# Supplementary Note: Sequential Changes to a Minibinder Against RNA 2',3'-Cyclic Phosphodiesterase

The target was RNA 2',3'-cyclic phosphodiesterase from *Halalkalibacter oceani*.

Target sequence: MVKEMQPHYFLAVPVPQLIQSALHQEARQSGQLQFQRWVHPNDIHLTLVFLGGCTEKQLHELVQHGRSLVENWAPFSLTLSQSGSFGQKKQPRIFWVGVKASQQLAVYQSQLADLCRSLGFAVDQRPYAPHLTLARKWAGDEEYNGDGLALRNGQSWEVNEIILYESHVQQEPKYKTYQAFSLKGVQHESD

Starting binder, the first template: DEDADDADAYLEIYEDNGQFTVILYYDPDDIDEEDVEKELQKVVKFLEKNGVKNIRYTLLPLYP

Predicted starting complex, target first:
């Protein structure tokens, strides 16, 4: 069963290491957030498109076309917002921190998802909900009450690359860069 | 009153311009990937037996 599992792939915005570490540490320091599994700081990211298993041919086409698409994008800023959760309100499955609304993120995510569909990938059809996952599966005896926390709320960073990550579930951290795509658009970027 | 999702997995099937897409969303914390892959293949084979062609399919995390 574990034999012959292939890595999964996803496209994401990388998060600066200082922000990754601060989010992980501050969320765990509360003592009120009791989750079964915490995301390793180096694995914290903002997903754009999940892809799943990929053949070598699919990866080649994705890299070729992905580079051509992303190099036309102007670098832009993302700003952290408040914490939230997915799953049951009292016992959530996912604890995350959000980002403030960004039209560039929404447009670029849509373009990237459309590219992936055109290359034959089955892509998530649910509305895009950008977030940075910090932990999974509430494990506290009390009801969860972790929404709306200001974990580095208002902190910003510049997005100047998109990463195609390869997931290695046997490792910690799990995600390795398969390919980086630089945002090289020549227009002046604004917030 | 928004504590609605108890599902460990769910299935989405849609068609666009003759292209059928099958996505099985699952929580990897609850279900092994190989078990859900078998269930996905059953759905794909059922659709093929019923004349559906050109099926695109994958597994995705229930909570991204």

Everything said here about structure or binding comes from computational prediction; nothing was measured.

## Round 1: D30E/E37Y

For D30E/E37Y, the binder was predicted to be tighter than the template. Binder residue 30 sits in a loop, where Asp30 had formed salt bridges with target Arg93 and Lys137. Glu30 kept only the one with Lys137. Residue 37, on helix 1, had no steady target contact as either Glu or Tyr. The longer acidic side chain may have suited Lys137 better, but one salt bridge fewer does not by itself explain a gain. Both changes were carried into the template.

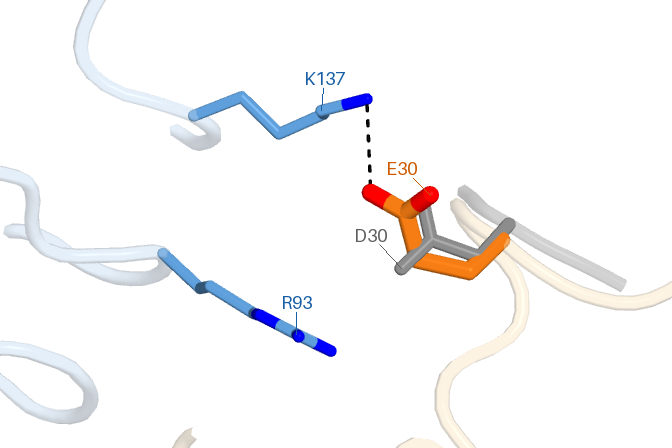
Close-up of D30E with target residues Arg93 and Lys137; the old side chain is gray, the new one orange and the target's residues blue. Each close-up shows one of several predicted models, with close polar atoms joined by dashes; the discussion ignores those that don't recur across predictions.

## Round 2: T21Y

With T21Y, the binder was predicted to hold the target more tightly. Residue 21 lies on strand 2 of the binder, where Thr21 had rested against target Ala122. Tyr21 covered both Phe121 and Ala122, and nearby binder residues Glu12, Ile23 and Glu33 gained contacts with target Gln125, Ala122 and His8. In exchange, binder Arg56 gave up a hydrogen bond to the backbone of target Arg117 and its packing against Phe121 and Ala122. The larger aromatic side chain probably offered more surface to this nonpolar patch. T21Y joined the template.

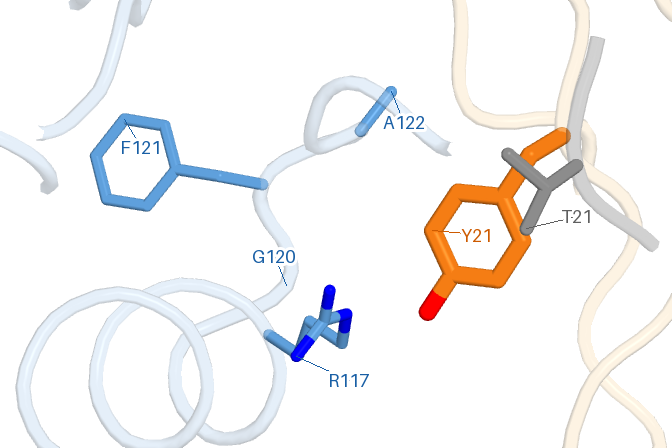
Close-up of T21Y with target residues Arg117, Gly120, Phe121 and Ala122.

## Round 3: Y63H/P64M

The Y63H/P64M variant's engagement with the target was predicted to fade severely. Both positions are in the binder's C-terminal loop. Tyr63 had lain against target Phe86, Gly87, Arg93 and Ile94, while Pro64 had packed against Phe86 and His131 and made a backbone hydrogen bond to His131. The model gave no trustworthy placement for the variant, so contacts for His63 and Met64 cannot be read. Losing the large aromatic Tyr63 may have contributed, but the pair does not separate the two effects. The template stayed unchanged.

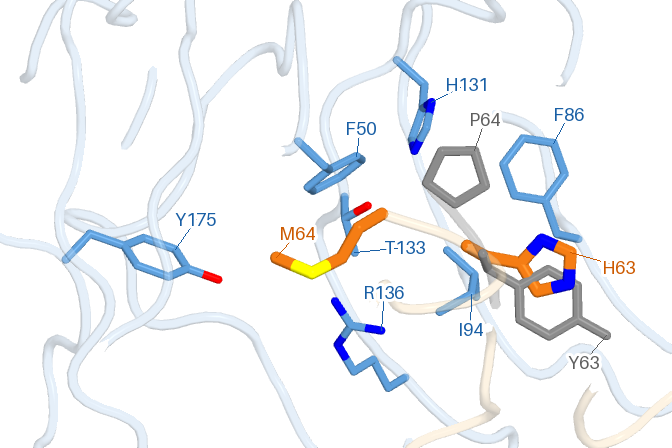
Close-up of Y63H/P64M with target residues Phe50, Phe86, Ile94, His131, Thr133, Arg136 and Tyr175.

## Round 4: L59A/L60H/P64M

For L59A/L60H/P64M, the binder was predicted to be tighter than the template. Residues 59 and 60 are on strand 3 of the binder. Position 59 had only slight target contact before and after, and His60 kept the packing of Leu60 against target Phe50 and Asp124. Met64 changed most: it left Phe86 and His131 for Phe10, Thr47 and Phe50, with a backbone hydrogen bond to Thr47. Binder Asp27 and Leu62 also came to rest against Arg93, and Thr58 against Ala122, although Pro61 lost its backbone hydrogen bond to Arg126. Met64's nonpolar side chain plausibly suited the two phenylalanines, but the gain belongs to the three changes together. All three entered the template.

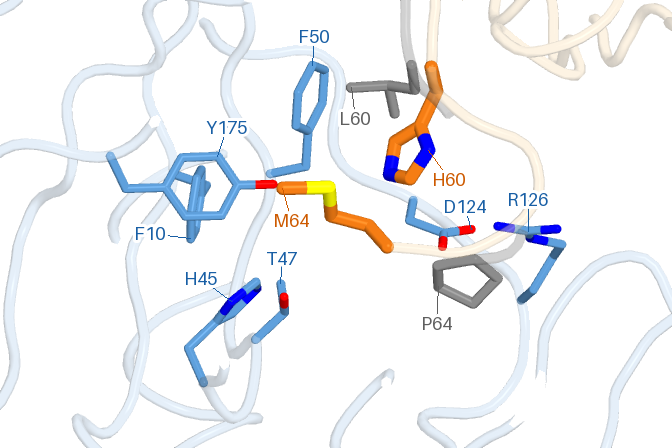
Close-up of L60H and P64M with target residues Phe10, His45, Thr47, Phe50, Asp124, Arg126 and Tyr175.

## Round 5: D27N/R56M

With D27N/R56M, the binder was predicted to hold the target much more loosely. In a binder loop, Asp27 had packed against target Arg93 and formed a salt bridge with it; Asn27 kept only marginal contact. On strand 3, Arg56 had hydrogen-bonded to the backbone of target Arg117 and packed against Gly120. Met56 did neither, and binder Leu62 also came away from Arg93. Each change removed a charged side chain that had been making a polar contact, a likely reason for the drop, though their shares are unknown. The template was kept.

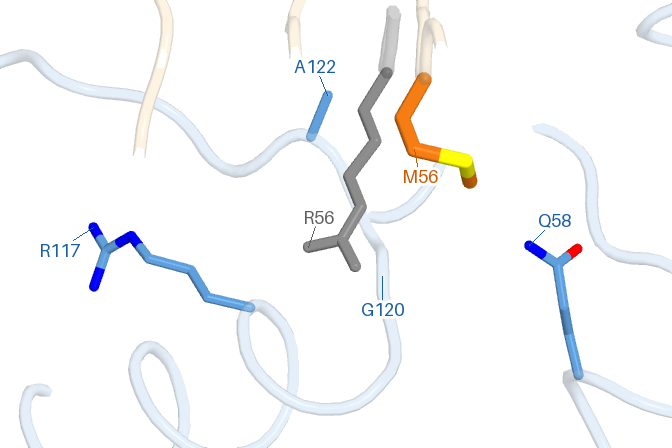
Close-up of R56M with target residues Gln58, Arg117, Gly120 and Ala122.

## Round 6: E12N/E33K/Y37M

The E12N/E33K/Y37M variant's engagement with the target was predicted to remain about steady. On helix 1, Glu33 had hydrogen-bonded to and packed against target His8, whereas Lys33 made only slight contact with Gln6 and His8. Residue 12, on strand 1, stayed at the margin of Gln125, and Met37 lost the faint contact Tyr37 had with His8. The His8 contact may therefore contribute little, unless another of the changes offset its loss. None of the three was adopted.

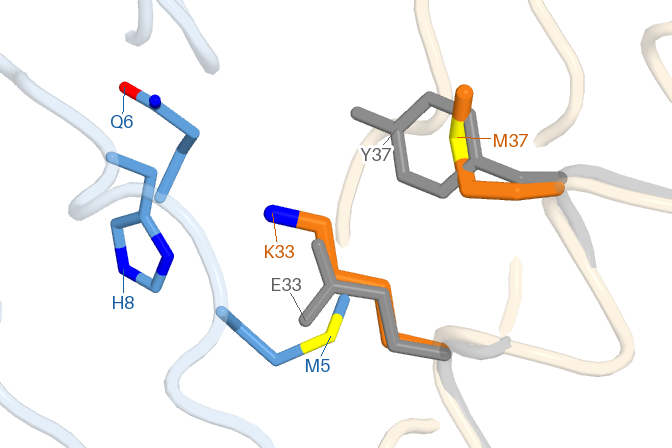
Close-up of E33K and Y37M with target residues Met5, Gln6 and His8.

## Round 7: Y14D/E34I/Y63H

For Y14D/E34I/Y63H, the binder was predicted to be far looser than the template. Tyr14, on strand 1, had packed against target Gln125, and Tyr63 against Phe86, Arg93 and Ile94; Glu34, on helix 1, had no steady target contact. No reliable pose emerged, so the new side chains cannot be placed. Two aromatic contact residues were replaced at once, which probably weakened the interface, but the result cannot be assigned to either. The template stood.

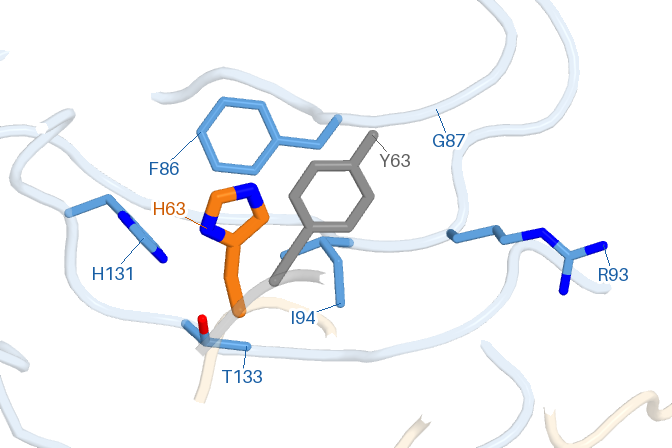
Close-up of Y63H with target residues Phe86, Gly87, Arg93, Ile94, His131 and Thr133.

## Round 8: H60M/Y63W

With H60M/Y63W, the binder was predicted to hold the target much more loosely. Locally, little was lost: Met60 still packed against target Phe50 and Asp124, and Trp63 covered Phe86, Arg93 and Ile94 as Tyr63 had, adding Gly87. The losses came elsewhere, as binder Asp6 gave up its salt bridge and backbone hydrogen bond to Arg93, and Ala7 its backbone hydrogen bond to the same residue. The bulkier Trp63 may have disturbed the surroundings of Arg93, but the contacts do not prove it. Neither change was kept.

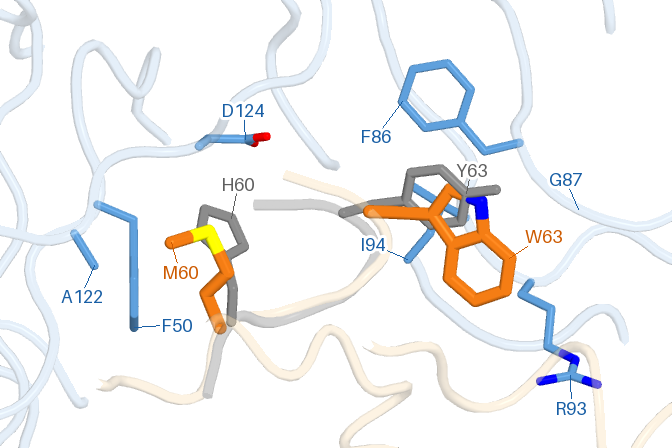
Close-up of H60M/Y63W with target residues Phe50, Phe86, Gly87, Arg93, Ile94, Ala122 and Asp124.

## Round 9: D29S/Y57Q

The D29S/Y57Q variant's engagement with the target was predicted to fade severely. Loop residue Asp29 had formed salt bridges with target Arg37 and Arg136; Ser29 had only slight contact with Lys137. Residue 57, on strand 3, met Ala122 marginally as either Tyr or Gln. Binder Tyr63 and Met64 gained backbone hydrogen bonds to Arg136 and Thr133, while Met64 lost its bond to Thr47. Removing a negative charge from beside two arginines is the likeliest cause, although Y57Q cannot be excluded. The template was unchanged.

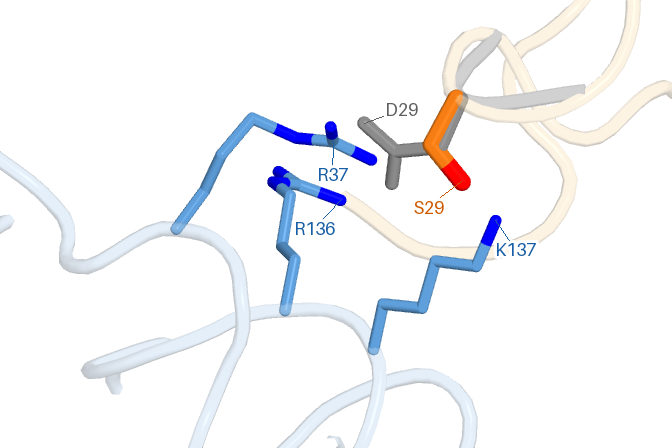
Close-up of D29S with target residues Arg37, Arg136 and Lys137.

## Round 10: T58V

For T58V, the binder was predicted to be tighter than the template. Residue 58 is on strand 3 of the binder, where Thr58 had packed against target Ala122. Val58 kept that contact and added Phe50. Replacing a polar hydroxyl with a nonpolar methyl probably suited these two nonpolar neighbors. As a single change, it carried the whole predicted gain, and it was added to the template.

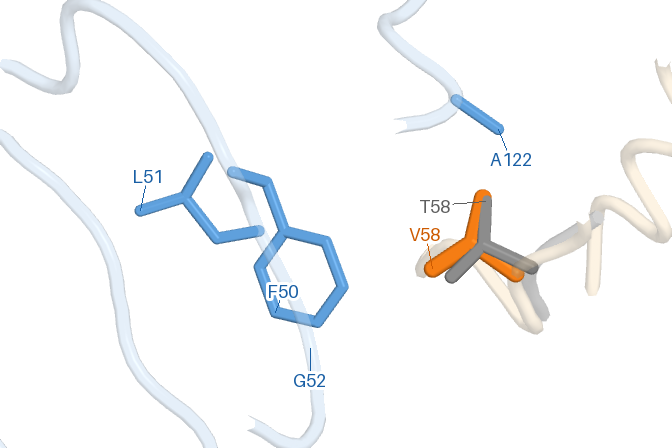
Close-up of T58V with target residues Phe50, Leu51, Gly52 and Ala122.

## Round 11: Y10M/D29S

With Y10M/D29S, the binder was predicted to hold the target more loosely. On strand 1, residue 10 met target Arg126 only faintly as either Tyr or Met. Ser29 again lacked the salt bridges of Asp29 with Arg37 and Arg136, leaving slight contact with Arg37 and Lys137. Met64 exchanged backbone hydrogen bonds to His45 and Thr47 for one to Thr133. The lost charge at position 29 again offers the simplest explanation, though the changes came as a pair. The template was retained.

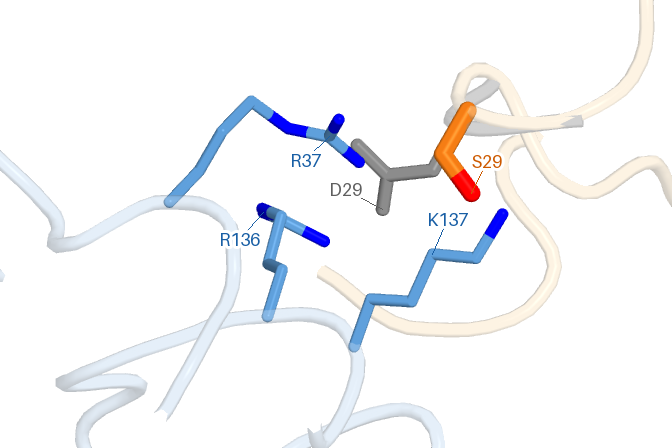
Close-up of D29S with target residues Arg37, Arg136 and Lys137.

## Round 12: D6E/Y37V

The D6E/Y37V variant's engagement with the target was predicted to remain about steady. Asp6, in the binder's N-terminal loop, had hydrogen-bonded to target Gln88 and formed both a salt bridge and a backbone hydrogen bond with Arg93. Glu6 kept the salt bridge and packed against Gly87 and Arg93, but lost the other two bonds. Val37 dropped Tyr37's marginal contact with His8 and Gly53. Keeping the negative charge near Arg93 may have preserved most of what mattered. Neither change was adopted.

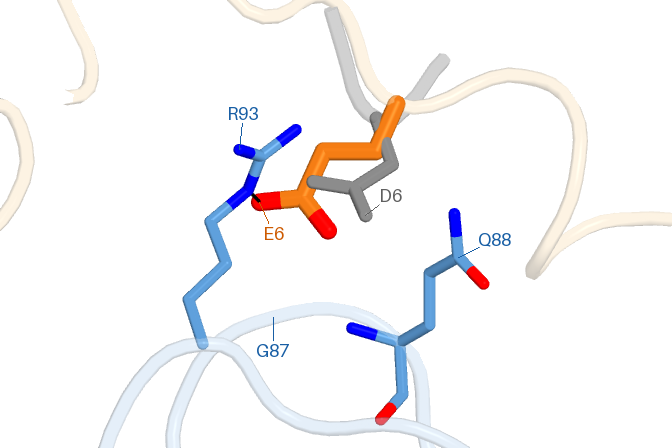
Close-up of D6E with target residues Gly87, Gln88 and Arg93.

## Round 13: D8E/Y14S/Y26S

For D8E/Y14S/Y26S, the binder was predicted to be far looser than the template. Loop residue Asp8 had formed a salt bridge with target Arg93, and Tyr14 had hydrogen-bonded to and packed against Gln125. Tyr26, on strand 2, had only slight contact with His8. The model again failed to settle on a dependable pose. Shrinking Tyr14 to Ser probably cost contact area, but the three effects cannot be separated. The template remained in place.

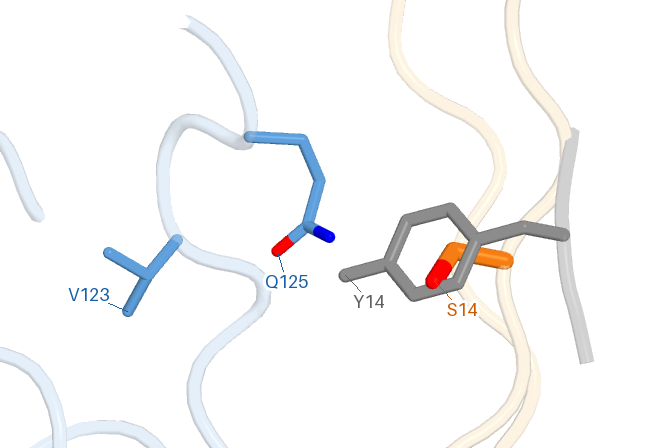
Close-up of Y14S, with the variant laid onto the earlier design's pose, and target residues Val123 and Gln125.

## Round 14: D6L/H60N

With D6L/H60N, the binder was predicted to hold the target much more loosely. Leu6 made no steady contact, losing all of Asp6's bonds to target Gln88 and Arg93. Asn60 moved from Phe50 and Asp124 to Arg126. The whole pose shifted: Tyr14 left Gln125 and Tyr21 left Ala122, while Asp8 and Asp27 formed new salt bridges with Lys137 and Arg136. A nonpolar Leu6 could not replace the charge facing Arg93, a probable contributor alongside H60N. The template was kept.

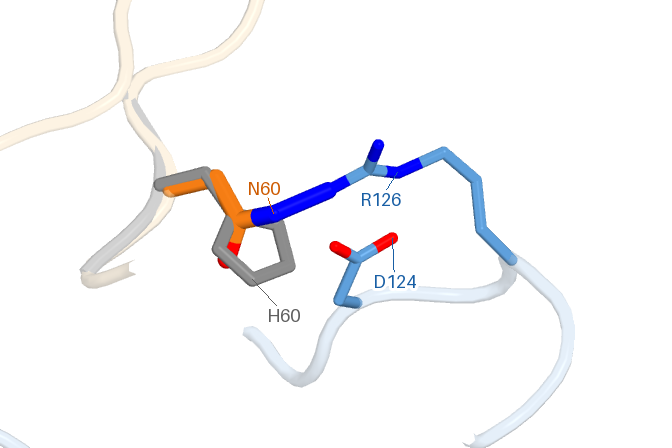
Close-up of H60N, with the old binder laid onto the new pose, and target residues Asp124 and Arg126.

## Round 15: E30D

The E30D variant's engagement with the target was predicted to fade. The shorter Asp30 exchanged Glu30's salt bridge with target Lys137 for one with Arg93. Ala7 lost its backbone hydrogen bond to Arg93, Leu62 its packing there, and Met64 its backbone hydrogen bond to His45. Side-chain length was probably decisive, since the charge was unchanged. E30D was not adopted.

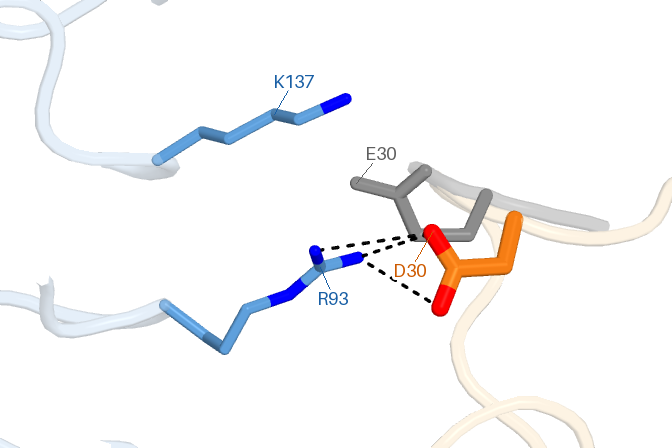
Close-up of E30D with target residues Arg93 and Lys137.

## Final design and what this target wants

The best design was the template set in round 10, carrying T21Y, D30E, E37Y, T58V, L59A, L60H and P64M. It was predicted to bind far better than the starting binder.

Final binder sequence: DEDADDADAYLEIYEDNGQFYVILYYDPDEIDEEDVYKELQKVVKFLEKNGVKNIRYVAHPLYM

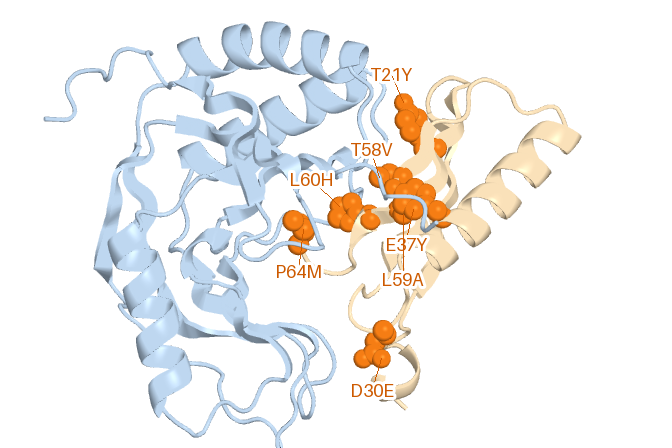
The whole final complex, with the target in pale blue, the binder in pale orange and the side chains that differ from the start as orange spheres.

The predictions favor acidic binder loops facing the target's basic residues: Asp6, Asp8 and Asp27 at Arg93, Asp29 at Arg37 and Arg136, and Glu30 at Lys137. Length mattered at position 30, where Glu outranked Asp in a direct test. Glu also appeared acceptable at position 6. Ser at position 29 fell short in both pairs that contained it, and neutral replacements at positions 6 and 27 appeared only in losing pairs.

Around target Phe50, Phe121 and Ala122, the predictions favor Tyr21 and Val58, each supported by a single change. Met64 reached Phe10 and Phe50 in a winning set, but also appeared in a losing pair with Y63H, so its value is less certain. His60 is likewise supported only in company.

Tyr14 and Tyr63 are best left alone: every set that replaced either one did far worse, though none isolated the cause. Arg56, bonded to the backbone of Arg117, calls for similar caution. Positions 12, 33 and 37 look more forgiving and are reasonable places to vary. The main things to avoid are removing acids near the arginines and replacing several contact residues at once.